# Designing a nanobody against a Butyrivibrio acetyltransferase

The target is a RimJ/RimL family protein N-acetyltransferase from Butyrivibrio.

Target sequence: MKYDIVGKTIGLRKMKIDDCEKIVEWRNNERVRERYVYREKFSLEAQQKYYKEQVQTKNVFQYMICELNNNDRAIGSVVFKDYKLSDRQIEYGLFIGEDDTIGKGYGKETAQLSMELGFEKFEVDRIISSIFCDNIPSLVIHIKAGMLPCMILHDVECTDGERKDMIILEAKRKNT

Starting nanobody (numbered sequentially along the chain): EVQLVESGGGLVQAGGSLRLSCVASGIDGFLGALAWYRQPPGNERDWVATISRRGTDYADSVKGRFTVSRDNAKNTLYLQMNSLEPEDTATYYCWDKVYEIWGQGTLVTVSS

Here is the predicted structure of the unmutated complex.
Amino acid sequence: MKYDIVGKTIGLRKMKIDDCEKIVEWRNNERVRERYVYREKFSLEAQQKYYKEQVQTKNVFQYMICELNNNDRAIGSVVFKDYKLSDRQIEYGLFIGEDDTIGKGYGKETAQLSMELGFEKFEVDRIISSIFCDNIPSLVIHIKAGMLPCMILHDVECTDGERKDMIILEAKRKNT
Amino acid sequence: EVQLVESGGGLVQAGGSLRLSCVASGIDGFLGALAWYRQPPGNERDWVATISRRGTDYADSVKGRFTVSRDNAKNTLYLQMNSLEPEDTATYYCWDKVYEIWGQGTLVTVSS
């Protein structure tokens, strides 16, 4: 397995088209789905189309989170997207897809590796993440990874009509 | 679609100079590190130089003779090659680390 970055317990590798089945399974899991503005269920065909149009074209940079000591089992995903060249920033997100891995510290390690990978790969000054204010586990993970709140987005409408507040967290490049 | 196109190669006498260009299209600007590689006839592709936010870095065989630079306004990467030697004969390629794409290459031939 060739990883783009390796931590103590997990590694990040580029998403492949064969990962689309697991991503569909995870994104349709209610625990994961409730954490997104886009609430519609995914078909495999739609996810494969997204892969070909967004991932393969490098409009987004998507990685799989893999357990190093469990046959490189994929357990979730990381995406970098929406780079703003004039602002020297990029957005990132992560989710842990496999229910049996919750509470193993993979989220925190992934956030730390993602900041390291993102600042190494992209010449940006900051990485941001938008997280629902009631998504306490994700907020704790990202704050522990060194991100700080910088903005609140009020009354964000999800595709199912639910309205929720989001907080934007940011990590700034550690220079010199 | 992001594409890289190299130019500026050609035939030059030993001791001479060439400036290679690599123009990127389909982007608003470079997002990360860029590099030059070269492939001598019948050999593997070798790293030559890198430019990034940390500055420039060079293979030992070209230090002091080659200079990498970029013009972000023109989405162009350059390689200034001075004091050329026959051993510098190769097809030269640019590489974008973020998009992980190569250009088509430009041939440099250095005659003795």

All structures and binding effects described here were computed, not measured.

## Mutant 1: Tyr99Arg

Tyr99Arg, in the binder's CDR3, was predicted to be deleterious. The original tyrosine lay against the target's Lys58 and Phe61 and hydrogen-bonded to Tyr83, while its backbone bonded to Lys58. The arginine version could not be placed reliably on the target. Losing the aromatic ring and bringing a positive charge near a lysine may both have cost it. The starting design remained the incumbent.

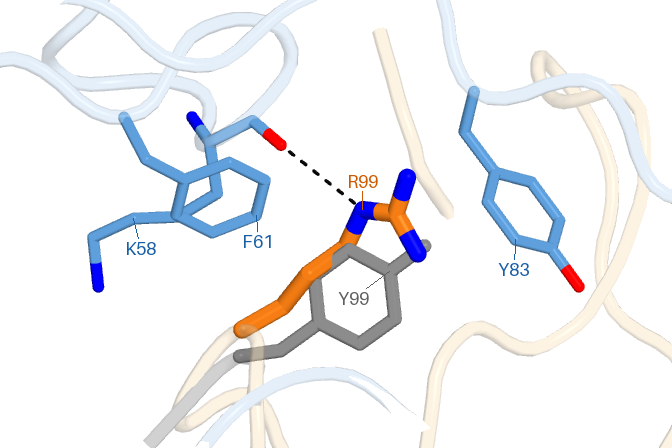
Tyr99Arg near Lys58, Phe61 and Tyr83, with the old side chain in gray, the new one in orange and target residues in blue. In every panel, a dashed line is a polar contact in that particular model; a bond that most other predictions lack is treated as absent in the text.

## Mutant 2: Tyr99Trp

With Tyr99Trp, predicted binding was sharply reduced. Tryptophan kept an aromatic ring at this position, yet no dependable complex emerged. Being aromatic was evidently not enough, and the larger indole may have fitted poorly against the target's Lys58 and Phe61. Tyr99 stayed.

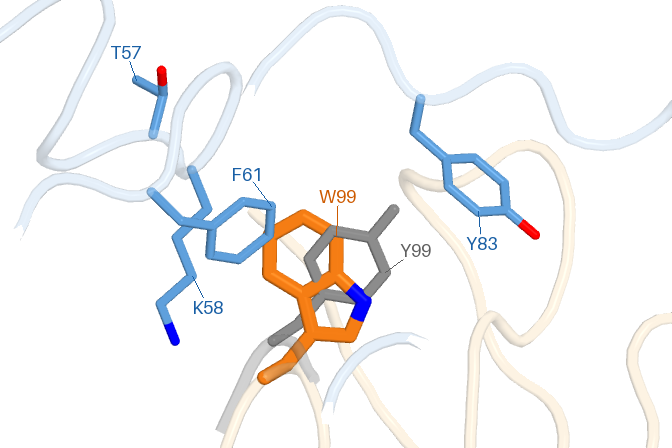
Tyr99Trp beside the target's Thr57, Lys58, Phe61 and Tyr83.

## Mutant 3: Leu31Lys and Leu34Thr

Together, the CDR1 mutations Leu31Lys and Leu34Thr were predicted to be neutral. Lysine did what leucine had done, resting on the target's Tyr83 and keeping a backbone-to-backbone hydrogen bond with Glu123. Its long hydrocarbon stem could plausibly stand in for leucine against the ring. Neither residue at position 34 made a lasting contact with the target. The pair was not kept.

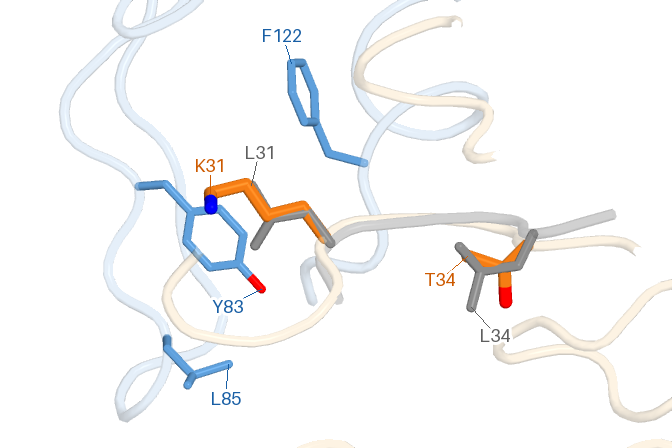
Leu31Lys and Leu34Thr, shown with the target's Tyr83, Leu85 and Phe122.

## Mutant 4: Gly29Trp

Gly29Trp, also in CDR1, was expected to hurt badly. The glycine had only grazed Leu85, on a target helix, and with tryptophan the binder's placement became uncertain. Glycine takes up little room and permits unusual backbone angles, so the largest side chain may have crowded or reshaped the loop. The incumbent stood.

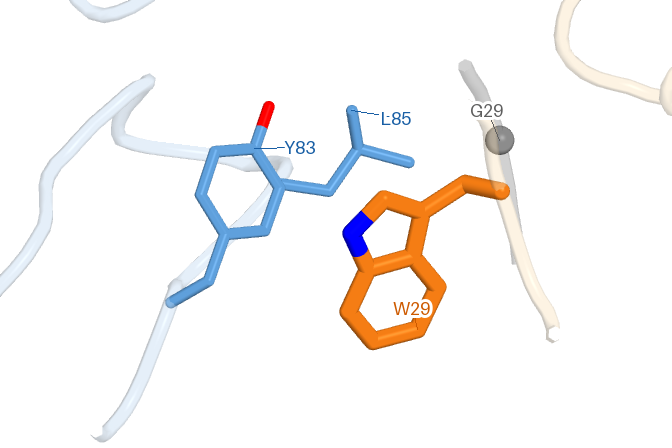
Gly29Trp near the target's Tyr83 and Leu85.

## Mutant 5: Val98Ile

The CDR3 mutation Val98Ile was predicted to be severely damaging. Valine nestled among the target's Phe61, Lys121 and Phe122, with its backbone hydrogen-bonded to Lys121. Isoleucine is only one carbon larger, but it left the model without a convincing arrangement. That suggests a snug hydrophobic site with no room to spare, and valine was retained.

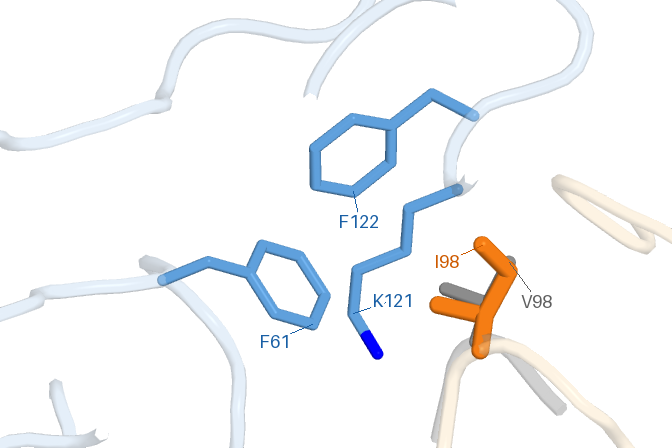
Val98Ile among the target's Phe61, Lys121 and Phe122.

## Mutant 6: Asp28Tyr and Phe30Met

Predicted binding improved with Asp28Tyr and Phe30Met in CDR1. Both original residues had merely brushed the target's Leu85. The new Tyr28 lay against Asn59, Phe61 and Tyr83 and hydrogen-bonded to the backbone of Asn59 and Asp82, whereas Met30 had no persistent contact. The binder also gave up links to the target's Glu123: the backbone bond from Leu31 and a salt bridge from framework Arg70.

Tyrosine's ability to pack and hydrogen-bond at once offered a plausible explanation, although this mutant could not separate the two mutations. Both entered the new incumbent.

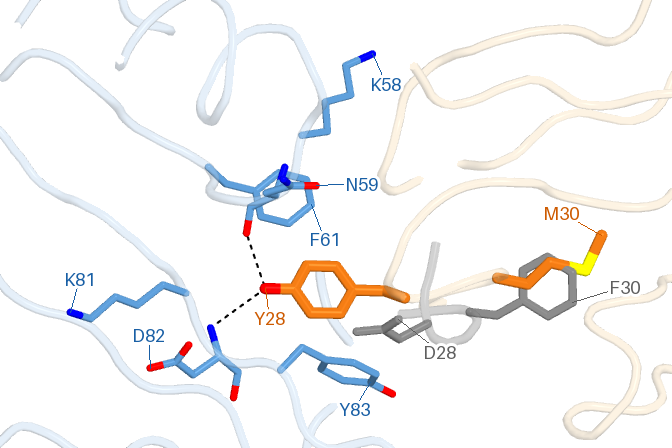
Asp28Tyr and Phe30Met, with the old binder laid onto the new pose, near the target's Asn59, Phe61, Asp82 and Tyr83.

## Mutant 7: Ser52Ala

Ser52Ala, in CDR2, was predicted to be strongly deleterious. Serine had made only glancing contact with the target's Glu123, yet removing its hydroxyl left no trustworthy pose. So faint a contact did not explain the loss. The hydroxyl may have helped hold CDR2 in shape, and Ser52 was kept.

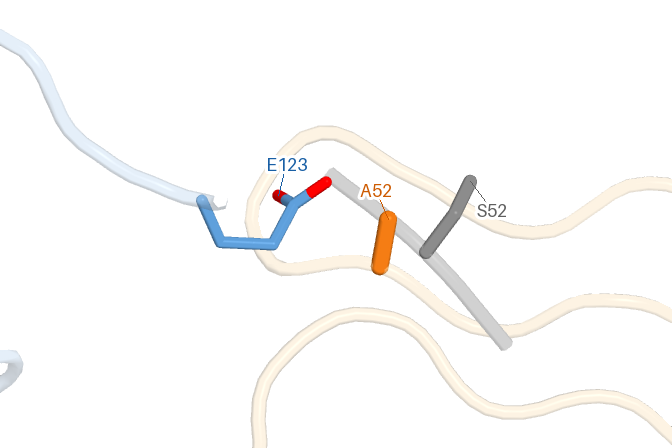
Ser52Ala next to the target's Glu123.

## Mutant 8: Leu31Ile

Leu31Ile was expected to hurt. In the incumbent, leucine touched both Phe61 and Tyr83 of the target. Isoleucine kept Tyr83 and restored the backbone bond to Glu123, but lost Phe61. Because it branches closer to the backbone, it may have been less able to reach across both rings. The mutation was dropped.

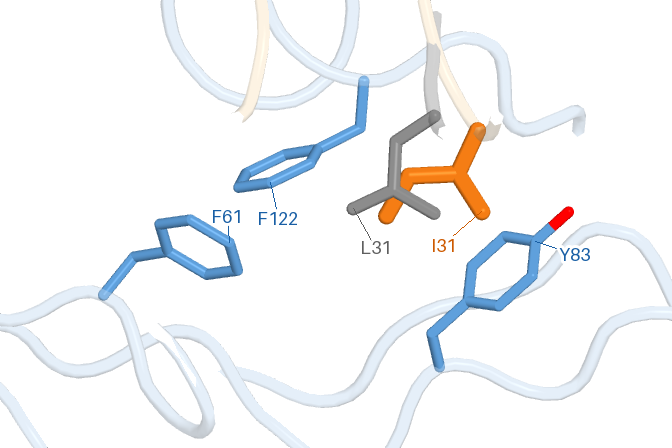
Leu31Ile with the target's Phe61, Tyr83 and Phe122.

## Mutant 9: Arg54Lys

In CDR2, Arg54Lys was predicted to be beneficial. Arginine had formed a salt bridge with Glu120, on a target helix, while lysine kept the positive charge but found no steady partner. The contacts did not account for the gain, though they suggested that this salt bridge was dispensable. The mutant became the incumbent.

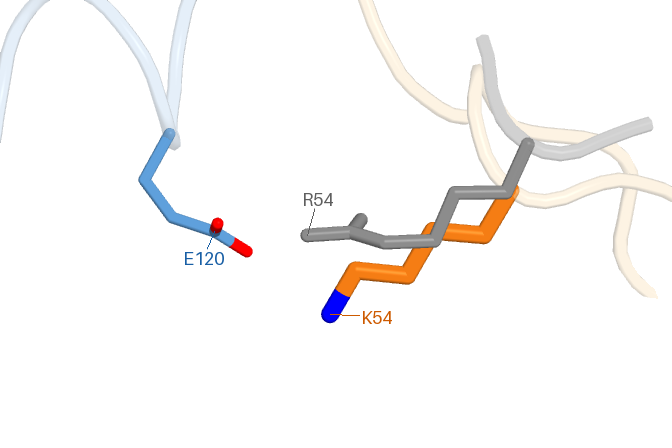
Arg54Lys near the target's Glu120.

## Mutant 10: Leu31Met

Leu31Met was predicted to be advantageous. By this stage, leucine rested only on the target's Tyr83, whereas methionine reached Phe61, Tyr83 and Phe122. Its flexible, unbranched chain and polarizable sulfur are well suited to aromatic neighbors. Reach alone was probably not the reason, since the similarly long lysine had touched only Tyr83 in an earlier background. Met31 was carried forward.

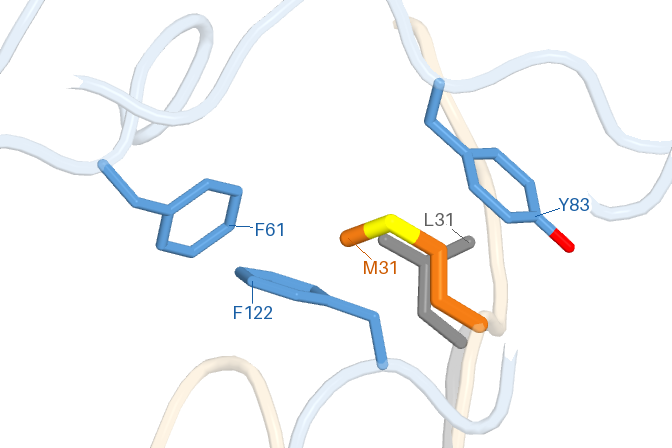
Leu31Met among the target's Phe61, Tyr83 and Phe122.

## Mutant 11: Tyr28Leu

Predicted binding fell steeply with Tyr28Leu. In the incumbent, tyrosine sat against the target's Asn59, Asp82 and Tyr83 and hydrogen-bonded to the backbone of Asn59 and Asp82. Leucine only skimmed Tyr83. Shorter and lacking a polar tip, it apparently could not span the gap between these target loops. Tyr28 stayed.

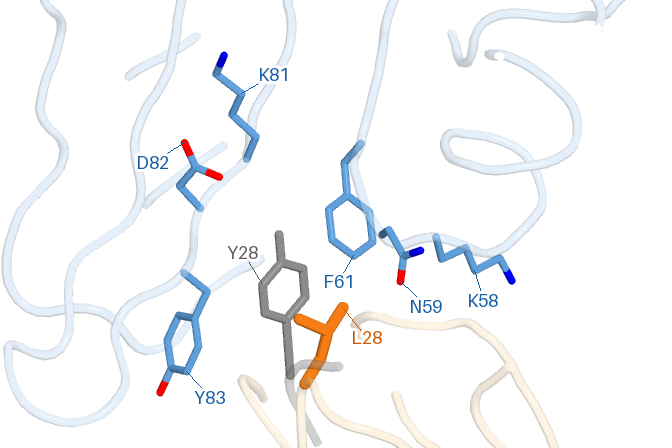
Tyr28Leu near the target's Asn59, Asp82 and Tyr83.

## Mutant 12: Tyr28Phe

Tyr28Phe was predicted to be highly damaging. Removing just the hydroxyl eliminated the hydrogen bonds to the target backbone, and the ring was left in faint contact with Tyr83 and Leu85. Nearby, the binder's Ile27 lost its contact with Asn59, and Met31 came away from Phe61. The hydroxyl therefore seemed to anchor this whole stretch of CDR1. The incumbent was unchanged.

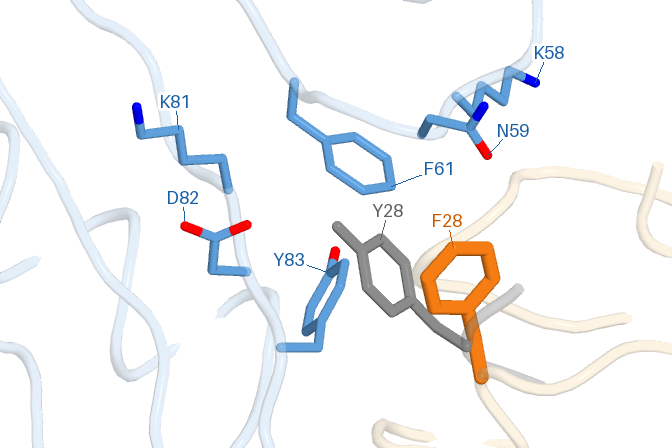
Tyr28Phe with the target's Asn59, Phe61, Asp82 and Tyr83.

## Mutant 13: Gly32Asn

The CDR1 mutation Gly32Asn was expected to hurt considerably. Glycine had sat lightly against the target's Lys121, Phe122 and Glu123. Asparagine leaned on Tyr83 and hydrogen-bonded to Tyr83, Arg88 and the backbone of Phe122. The binder's Ala33 and Lys97 also picked up contacts with Glu123, and Lys97 bonded to the backbone of Glu120.

However, the binder's Tyr28 lost its hold on Asn59 and its bond to the Asp82 backbone. Making room for a side chain probably displaced that anchor, at a cost the new contacts could not repay. Gly32 was retained.

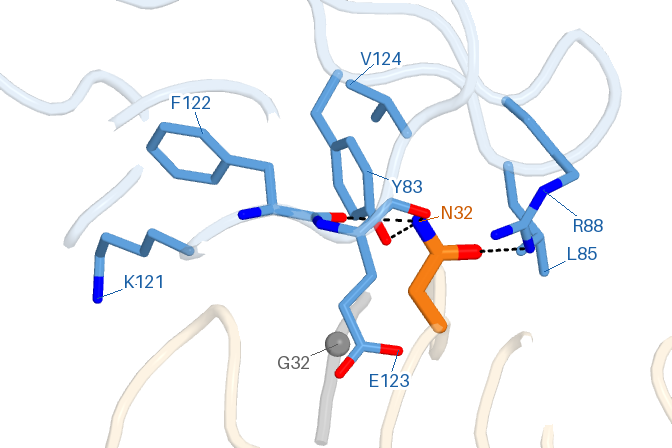
Gly32Asn near the target's Tyr83, Arg88, Lys121, Phe122 and Glu123.

## Mutant 14: Tyr99Gln

Tyr99Gln reduced predicted binding. Glutamine preserved the backbone bond to the target's Lys58 but lost tyrosine's packing against Lys58 and Phe61. Elsewhere in CDR3, Lys97 lost its salt bridge with Glu120, Val98 lost its backbone bond to Lys121, and Glu100 moved away from the like-charged Asp4. The ring may have helped seat the entire loop. The mutation was set aside.

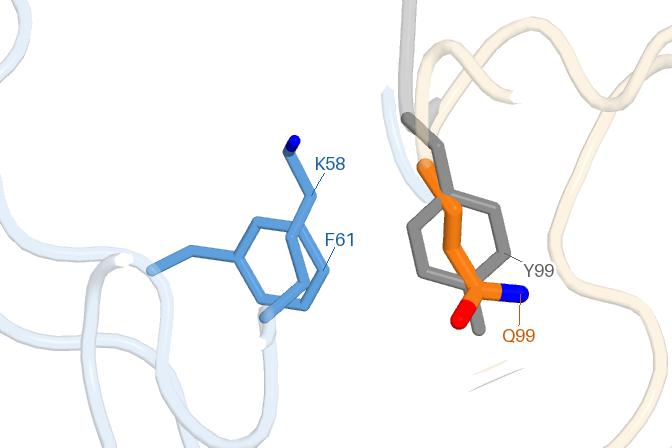
Tyr99Gln beside the target's Lys58 and Phe61.

## Mutant 15: Leu34Gln

Leu34Gln was expected to help. Neither leucine nor glutamine made a stable contact with the target, but the binder's Arg53 gained a hydrogen bond to the backbone of Glu123. The effect was presumably indirect, perhaps a small adjustment in how the loops sat. Polarity alone was not a safe explanation, since threonine here had brought no net gain when paired with Leu31Lys. This mutant took over as the incumbent.

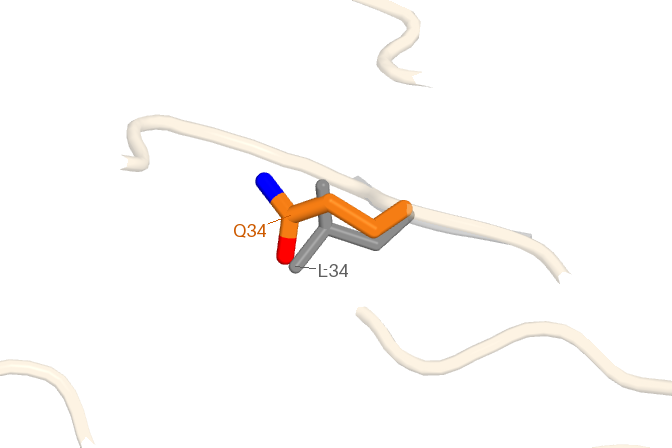
Leu34Gln, with no target residue close enough to be drawn.

## Mutant 16: Arg53Glu

Reversing a CDR2 charge with Arg53Glu was predicted to be strongly deleterious. Arginine had lain along the target's Glu123 and Arg173, hydrogen-bonded to the Glu123 backbone and formed a salt bridge with Asp125, despite the like charge of Arg173. Glutamate paired with Arg88 instead. It kept the packing and its own backbone's bond to Glu123, but lost the other interactions.

Farther off, the binder's Tyr28 let go of Asp82, and framework Asn72 left Leu85. A negative charge was probably a poor match for the acidic Glu123 and Asp125, and may have shifted the binder. Arg53 stayed.

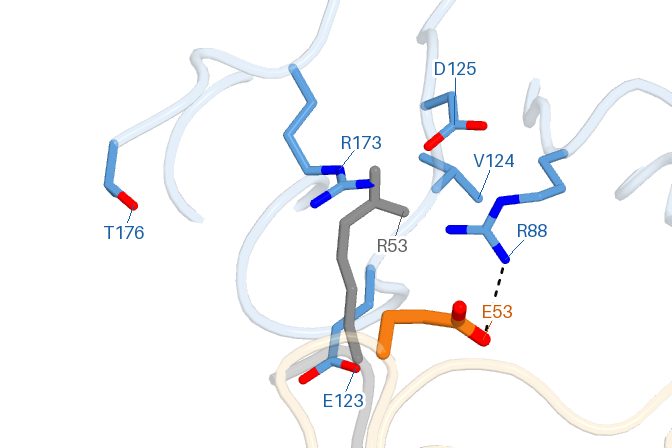
Arg53Glu among the target's Arg88, Glu123, Asp125 and Arg173.

## Mutant 17: Tyr99Met

With Tyr99Met, predicted binding was greatly reduced. Methionine reproduced tyrosine's packing on the target's Lys58 and Phe61 and the backbone bond to Lys58, so the local contacts did not explain the drop. At a distance, the binder's Tyr28 stopped packing against Asp82, and Asn72 lost Leu85. A flexible chain may have positioned the binder less precisely than tyrosine's ring. The incumbent held.

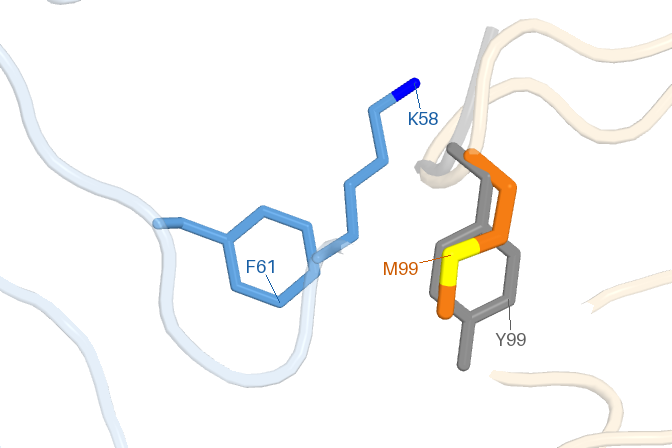
Tyr99Met against the target's Lys58 and Phe61.

## Mutant 18: Tyr28Phe

Tyr28Phe, now in the background containing Gln34, was again predicted to be severely damaging. This time the ring stayed against the target's Asn59 and Tyr83, but it lost contact with Asp82 and could not hydrogen-bond to the backbone of Asn59 or Asp82. A large penalty despite that remaining packing strengthened the case for the hydroxyl. Tyrosine was kept.

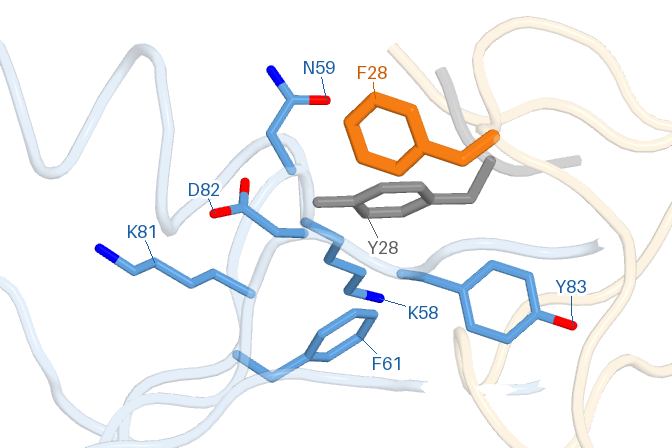
Tyr28Phe in the Gln34 background, near the target's Asn59, Asp82 and Tyr83.

## The final design

The best design overall was mutant 15, which carried Asp28Tyr, Phe30Met, Leu31Met, Leu34Gln and Arg54Lys. Its predicted binding was far better than that of the starting nanobody, and its interface was modelled with confidence.

Final sequence: EVQLVESGGGLVQAGGSLRLSCVASGIYGMMGAQAWYRQPPGNERDWVATISRKGTDYADSVKGRFTVSRDNAKNTLYLQMNSLEPEDTATYYCWDKVYEIWGQGTLVTVSS

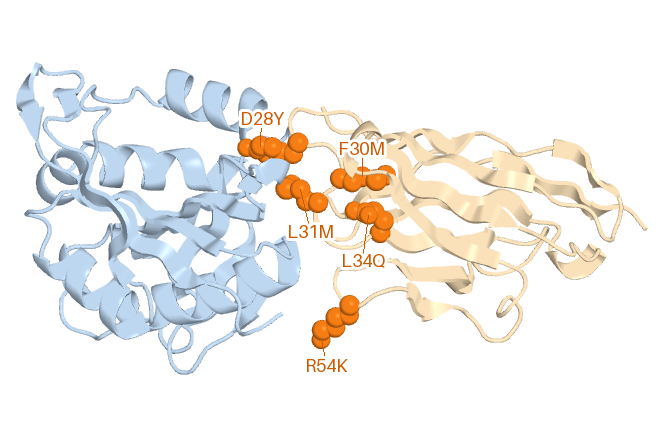
The final complex, with the target in pale blue, the binder in pale orange and side chains that differ from the start as orange spheres.

## What this target wants from a binder

The predictions favored close hydrophobic packing on the target's Phe61, Tyr83 and Phe122, flanked by hydrogen bonds to its backbone. On the binder, that meant flexible methionine at 31, compact valine at 98 and tyrosine at 99, where every replacement fared worse. Position 28 called for tyrosine, with its hydroxyl reaching the backbone of the target's Asn59 and Asp82.

Among the charged positions, the predictions favored Arg53 facing the target's Glu123 and Asp125. The binder's Lys97 paired with Glu120, and its Glu100 with Lys14 and Lys121, although neither was mutated to test its worth. Lys54 and Gln34 were preferred without any steady target contact of their own.

The predictions argued against replacing Gly29 or Gly32 with bulkier residues, enlarging Val98, putting isoleucine at 31, removing the hydroxyl of Tyr28 or Ser52, and making position 53 acidic. New contacts were a poor trade when they came at the expense of the Tyr28 anchor.